# Shaping a minibinder for the Klebsiella phage KP32 endolysin

How does a small protein grip a surface where charged side chains, exposed backbone and greasy patches lie side by side? Each polar group it covers gives up water and needs a new partner, while each nonpolar group needs a close fit. This is the problem posed by our target, the endolysin of Klebsiella phage KP32.

Target sequence: MAKVQFTKRQETSQIFVHCSATKATMDVGVREIRQWHKEQGWLDVGYHFIIRRDGTVEAGRDQDAVGSHVKGYNSTSVGVCLVGGIDAKGNPEANFTPAQMQALRSLLVELKVQYTGAVLMAHHDVAPKACPSFDLKRWWEKNELVTSDHG

Starting minibinder, 91 residues: MPNISPELAKDLKLGLKALAKSPESSEDDDHDDDRELTVKNAIEAYKQLPAVRSEVKDVERRARREGMSPRRKTKALAKMLLKIITEEEAQ

All structures and all shifts in binding here are computed, and none has been checked by measurement.

The binder meets the target through its N-terminal loop, its first two helices and the acidic loop between them. Each candidate mutates the best design so far and is compared with it.

## Asp34→Ala + Asn41→Leu

What happens when two polar residues in the binder's second helix turn nonpolar?

Prediction: Asp34→Ala + Asn41→Leu slightly lowers predicted affinity. Ala34 still touches target Trp42 but cannot form the salt bridge to target Arg61. Leu41 lies against target Val4 and Leu43, giving up a hydrogen bond to the backbone of target Gln5. New hydrogen bonds from binder Asp33 may soften these losses.

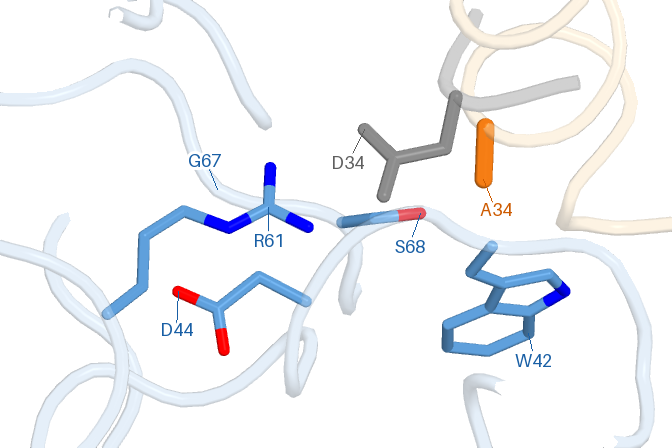
Asp34→Ala, with the old side chain gray, the new one orange, and target Trp42, Arg61 and Ser68 among the blue residues. These views use one predicted model apiece and draw its polar contacts as dashes; the description keeps to bonds found in a majority of the models.

## Leu37→Ile

Does it matter where a side chain in the second helix branches?

Prediction: With Leu37→Ile, the modelled interaction probably gets weaker. Both isomers rest on target Phe6, so the local contacts offer no explanation. Farther off, binder Asp29 loses its salt bridge to target Lys71, and binder Arg71 brings a like charge near that lysine, which may contribute.

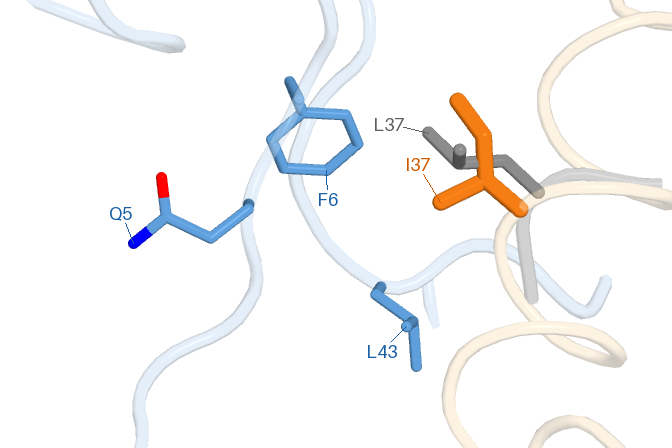
Leu37→Ile beside target Gln5, Phe6 and Leu43.

## Leu12→Glu + Asp30→Asn + Asn41→Leu

What if the first helix gains a charge, the acidic loop loses one, and the second helix loses an amide?

Prediction: Predicted affinity is far lower for Leu12→Glu + Asp30→Asn + Asn41→Leu, and no reliable bound arrangement emerges. Previously, binder Leu12 touched target Leu43, Asp30 paired with target Lys129, and Asn41 bonded to target Gln5. A carboxylate beside a leucine is plausibly costly, but the three effects cannot be separated.

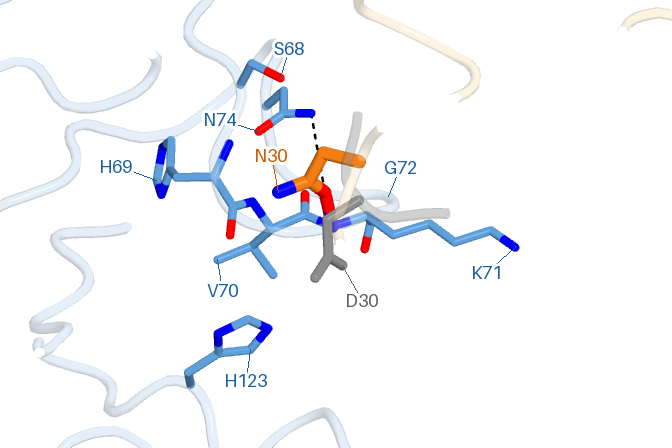
Asp30→Asn near target His69, Lys71, Asn74 and His123.

## Asn3→Trp + His31→Gly + Thr38→Ser

What comes of enlarging one side chain near the N-terminus while trimming two others?

Prediction: Asn3→Trp + His31→Gly + Thr38→Ser makes the modelled interaction slightly weaker. Trp3 keeps a backbone hydrogen bond to target Ala2. In the acidic loop, Gly31 loses histidine's hydrogen bonds to target Ser68 and most of its contact with target Trp42. Ser38 in the second helix still bonds to target Gly41 but, lacking threonine's methyl, leaves target Leu43.

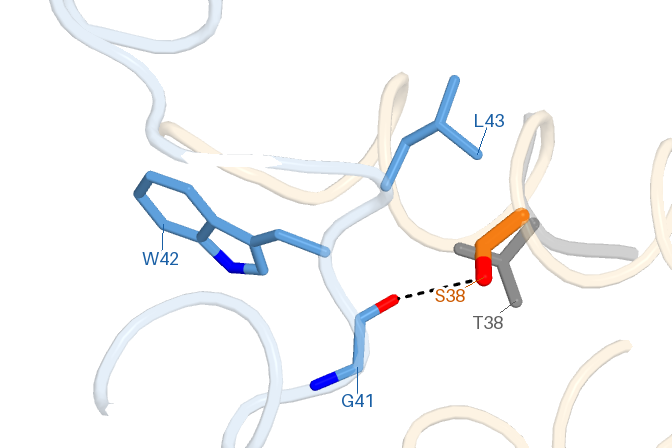
Thr38→Ser alongside target Gly41, Trp42 and Leu43.

## Leu14→Ile + Leu37→Gln

How does the interface respond when each contacting helix exchanges a leucine?

Prediction: Leu14→Ile + Leu37→Gln gives lower predicted affinity. Ile14 keeps contact with target Glu39 but loses target Lys38, and Gln37 moves from target Phe6 to Leu43. Binder Leu12, Thr38 and Asn41 all come away from that leucine, suggesting poorer nonpolar packing overall.

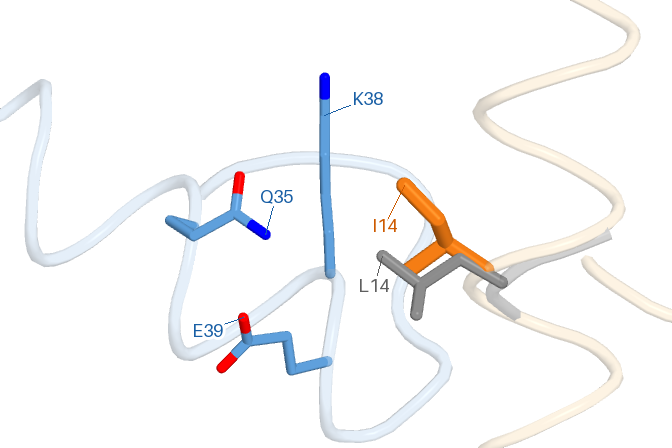
Leu14→Ile opposite target Gln35, Lys38 and Glu39.

## Ile4→Trp + Leu8→Glu + Leu19→Ser

What if the N-terminal loop gains an aromatic ring and two first-helix leucines become polar?

Prediction: The modelled interaction gets much weaker with Ile4→Trp + Leu8→Glu + Leu19→Ser, and the binder cannot be placed with confidence. Ile4 only grazed the target, whereas Leu8 covered target Lys3 and Val4, and Leu19 met target Gly41. Losing those leucines is a possible cause. The starting design remains the best design so far.

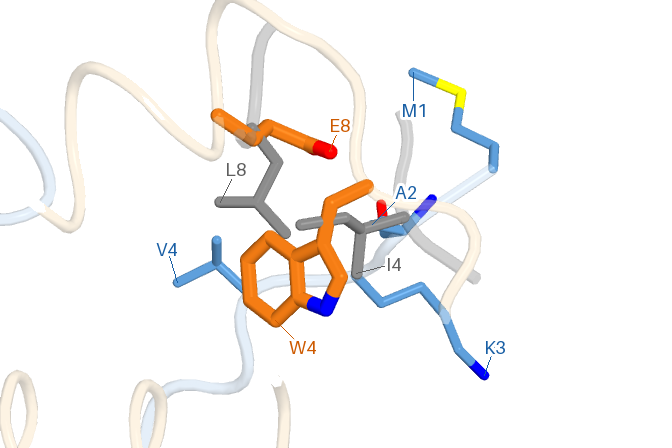
Ile4→Trp + Leu8→Glu near target Met1, Ala2, Lys3 and Val4.

## Ala9→Leu + Leu14→Arg + Gly15→Met

What do three larger side chains do in the first helix?

Prediction: Ala9→Leu + Leu14→Arg + Gly15→Met yields slightly higher predicted affinity, and all three mutations are carried forward. Where glycine hardly reached the surface, Met15 settles against target Lys38, Gly41 and Leu43. Arg14 gives up leucine's packing on target Lys38 and Glu39, and Leu9 makes no lasting contact. Filling the space at position 15 may outweigh the loss next door, though it is not tested alone.

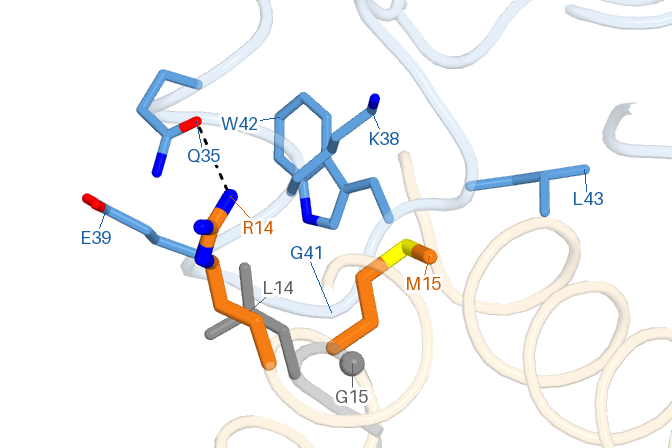
Leu14→Arg + Gly15→Met with target Lys38, Glu39, Gly41 and Leu43.

## Met15→Arg + Ser26→Asp + Leu37→Gln

How does added polarity across both helices and the intervening loop play out?

Prediction: Met15→Arg + Ser26→Asp + Leu37→Gln weakens the modelled interaction. Arg15 trades methionine's packing for a hydrogen bond to the backbone of target Trp42. Gln37 loses target Phe6, and position 26 stays clear of the interface. Binder Asp11 also loses its salt bridge to target Lys38. The new bond apparently does not repay these losses.

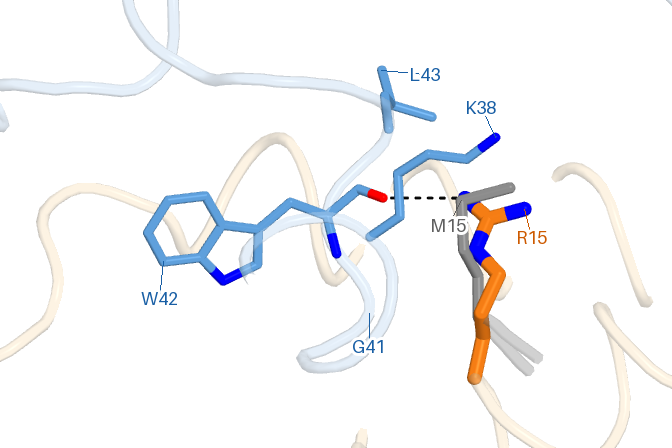
Met15→Arg beside target Lys38, Gly41, Trp42 and Leu43.

## Met15→Tyr + Asp30→Thr + Asn41→Trp

What follows from an aromatic ring on each helix and one less acid in the loop?

Prediction: Predicted affinity is about the same after Met15→Tyr + Asp30→Thr + Asn41→Trp, so these are not kept. The binder shifts, with Tyr15 on target Trp42 and Leu43, and Trp41 spreading across target Val4, Gln5, Phe6 and Leu43. Thr30 abandons aspartate's polar network for target Trp42. Gains and losses may cancel.

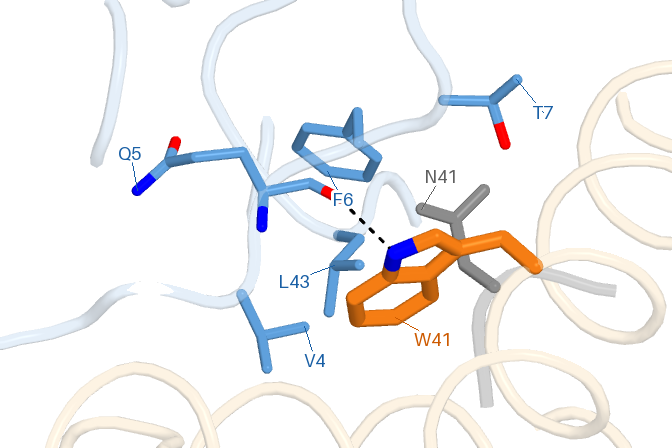
Asn41→Trp near target Val4, Gln5, Phe6 and Leu43, with the old binder laid onto the new pose.

## Ser5→Asp + Arg14→Met

What if the N-terminal loop gains an acid while the first helix sheds a positive charge?

Prediction: The modelled interaction gets stronger with Ser5→Asp + Arg14→Met, which becomes the best design so far. Both old side chains only brushed the target. Now Asp5 rests on target Met1, and Met14 lies along target Lys38 and Glu39. Those charged residues have hydrocarbon stems that may suit a flexible, nonpolar partner, although either mutation could supply the gain.

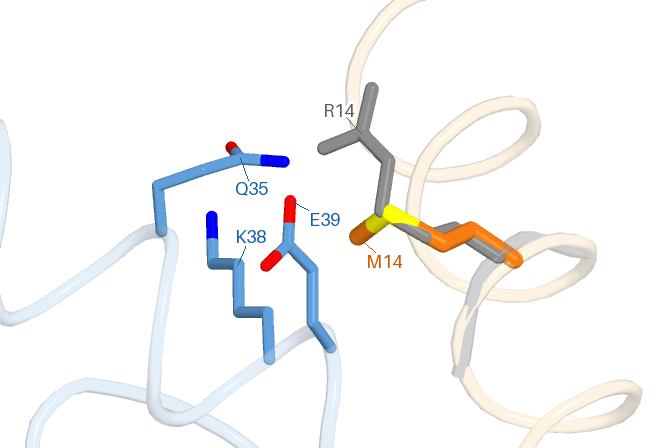
Arg14→Met opposite target Gln35, Lys38 and Glu39.

## Met14→Asp + His31→Ile

What is the effect of a short acid in the first helix and a branched hydrocarbon in the acidic loop?

Prediction: Met14→Asp + His31→Ile sharply lowers predicted affinity. Asp14 no longer holds on to target Lys38 and Glu39. Ile31 loses the hydrogen bonds to target Ser68 and scarcely reaches target Trp42. Two separate patches loosen together, which may explain the size of the drop.

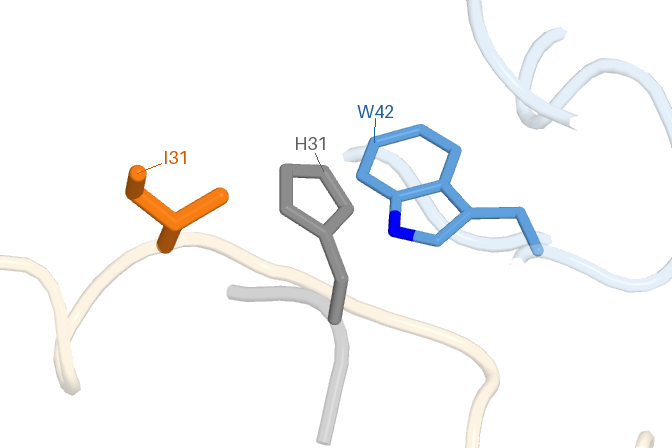
His31→Ile beside target Trp42, with the old binder superimposed on the new pose.

## Leu16→Ala

What does shortening this first-helix leucine do?

Prediction: Leu16→Ala leaves the modelled interaction essentially unchanged and is not adopted. Neither side chain has a steady contact with the target, which probably explains the indifference despite small rearrangements elsewhere.

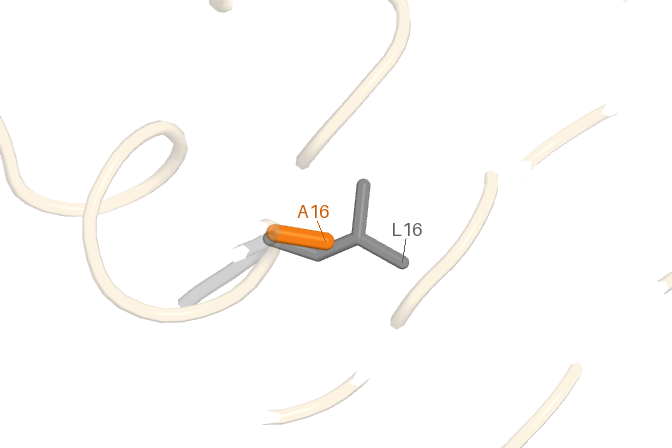
Leu16→Ala, with no target residue near enough to draw.

## Asn3→Gln + Asp30→Trp

How do a longer amide near the N-terminus and a bulky ring in the acidic loop fare?

Prediction: With Asn3→Gln + Asp30→Trp, predicted affinity holds roughly level, and neither is retained. Trp30 gives up the salt bridge to target Lys129 but leans on target Val70 and Lys71, while its backbone still bonds to target Asn74. Gln3 adds backbone hydrogen bonds to target Met1 and Ala2, perhaps compensating.

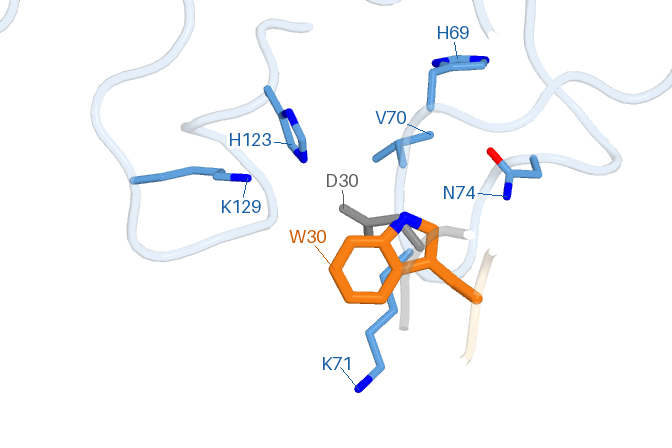
Asp30→Trp among target Val70, Lys71, Asn74 and Lys129.

## Asp30→Val + Leu37→Ser

What if the loop becomes greasier and the second helix more polar?

Prediction: Asp30→Val + Leu37→Ser makes little difference to the modelled interaction and is set aside. Val30 cannot pair with target Lys129, yet it fits against target His69, Val70 and Lys71 and keeps the backbone bond to target Asn74. Ser37 loses target Phe6. Either these losses are cheap or new packing offsets them.

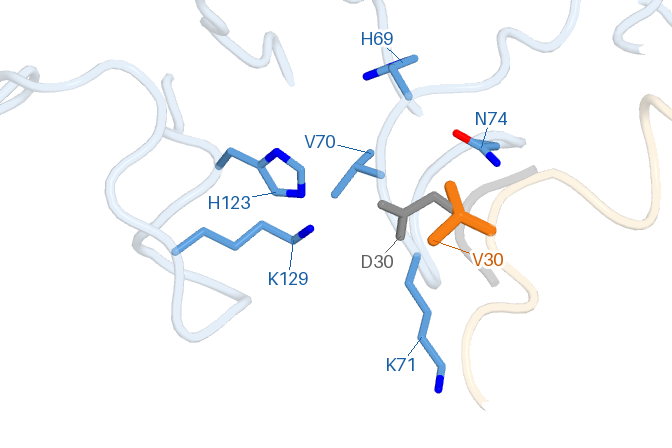
Asp30→Val among target His69, Val70, Lys71 and Asn74.

## His31→Leu

What changes when leucine takes the place of the loop's histidine?

Prediction: Predicted affinity is far lower with His31→Leu alone. Leu31 still touches target Trp42, but its side chain cannot hydrogen-bond to the backbone or hydroxyl of target Ser68. Nearby, binder Asp29 loses its salt bridge to target Lys71. Histidine's polar ring therefore seems to help position the loop in a way that a branched hydrocarbon cannot.

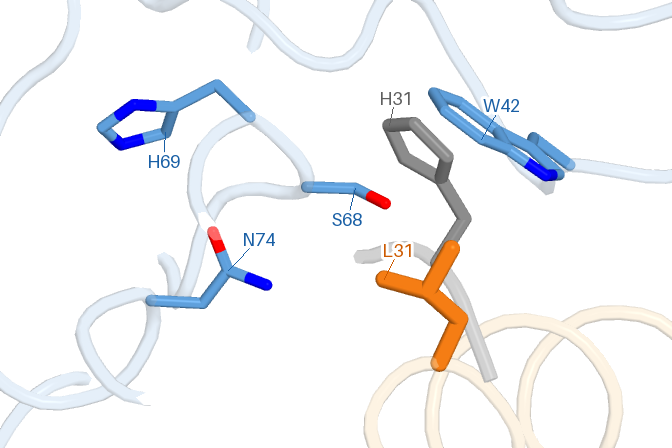
His31→Leu with target Trp42, Ser68, His69 and Asn74.

## Asp30→Glu

What does one extra methylene do to an acid in the loop?

Prediction: Asp30→Glu strengthens the modelled interaction and is carried forward. Glu30 keeps the salt bridge to target Lys129 and the backbone bond to target Asn74. It now lies against target Lys71 instead of His69 and Val70, and no longer bonds to that lysine's backbone. Longer reach may allow a more comfortable ion pair, though the contacts alone do not settle the reason.

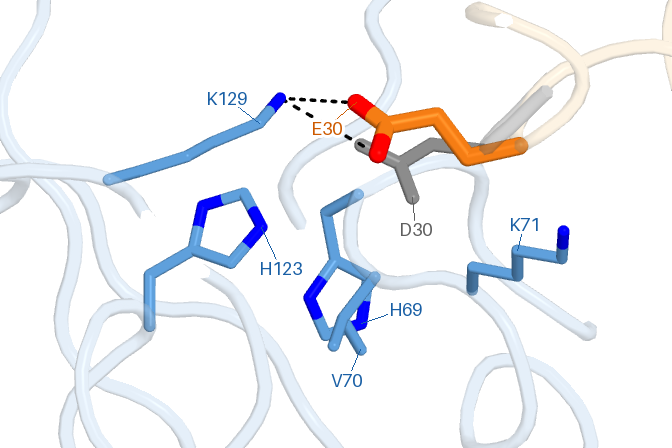
Asp30→Glu near target His69, Val70, Lys71 and Lys129.

## Met14→His + Ala18→His + Asp34→Val

How does the target receive two histidines on the first helix and a valine on the second?

Prediction: Met14→His + Ala18→His + Asp34→Val brings much lower predicted affinity, with no dependable model of the complex. Met14 and Ala18 had fitted against the target helix bearing Lys38 and Gln40, while Asp34 bonded to target Arg61 and the Leu43 backbone. Crowding by the rings and loss of the carboxylate could both contribute.

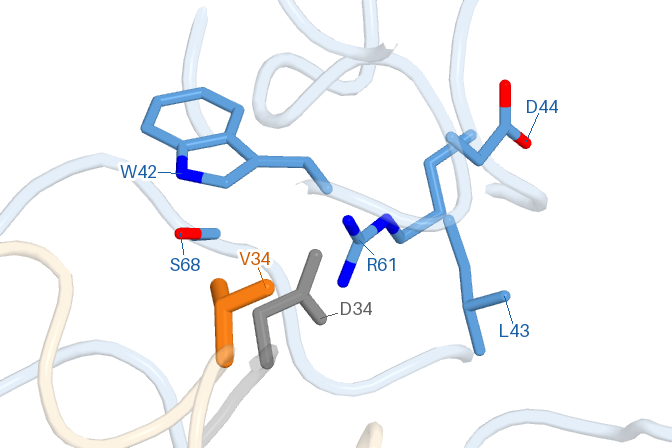
Asp34→Val beside target Trp42, Leu43, Arg61 and Ser68.

## Met15→Gly + Asp29→Pro

What if the first helix becomes more flexible and the acidic loop more rigid?

Prediction: The modelled interaction gets far weaker with Met15→Gly + Asp29→Pro. Gly15 loses target Leu43 and only skims target Lys38 and Gly41. Pro29 touches target Lys71 but cannot form aspartate's salt bridge. Lost packing, lost charge pairing and altered backbone preferences may all play a part.

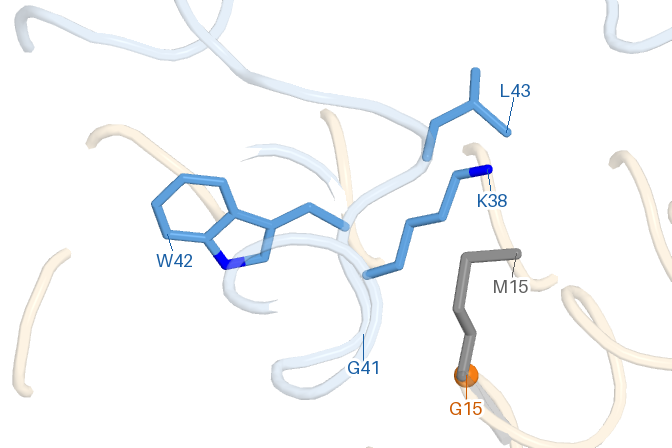
Met15→Gly facing target Lys38, Gly41, Trp42 and Leu43.

## What does this target want from a binder?

The best design overall carries Ser5→Asp + Ala9→Leu + Leu14→Met + Gly15→Met + Asp30→Glu, and its predicted affinity is far higher than that of the starting design.

Final sequence: MPNIDPELLKDLKMMLKALAKSPESSEDDEHDDDRELTVKNAIEAYKQLPAVRSEVKDVERRARREGMSPRRKTKALAKMLLKIITEEEAQ

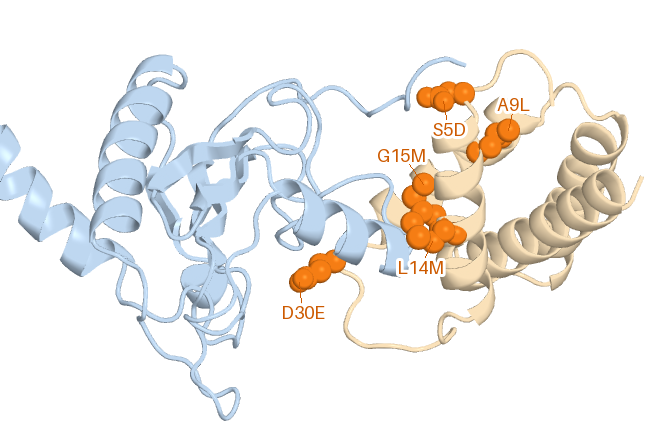
The whole final complex, with the target pale blue, the binder pale orange, and side chains that differ from the start as orange spheres.

On the binder's first helix, the predictions favor long, flexible, nonpolar side chains at positions 14 and 15, covering target Lys38, Glu39, Gly41 and Leu43. Both methionines arrive alongside other mutations, so their individual shares are inferred. Position 16 accepts alanine with little effect.

In the acidic loop, they favor histidine at 31, bonded to target Ser68, and glutamate at 30, paired with target Lys129. Single mutations support both choices, although position 30 also tolerates uncharged residues in some combinations. Binder Asp29 adds a salt bridge to target Lys71.

On the second helix, the favored design keeps Asp34 against target Arg61, Leu37 on target Phe6 and Leu43, and Thr38 and Asn41 bonded to exposed target backbone.

The predictions argue most directly against a branched hydrocarbon at binder position 31. From combined mutations, they also caution against acids at 8, 12 or 14, glycine or arginine at 15, proline at 29, nonpolar residues at 34 and glutamine at 37. Overall, they favor nonpolar cover from the first helix, with well-placed polar partners for the target's loops.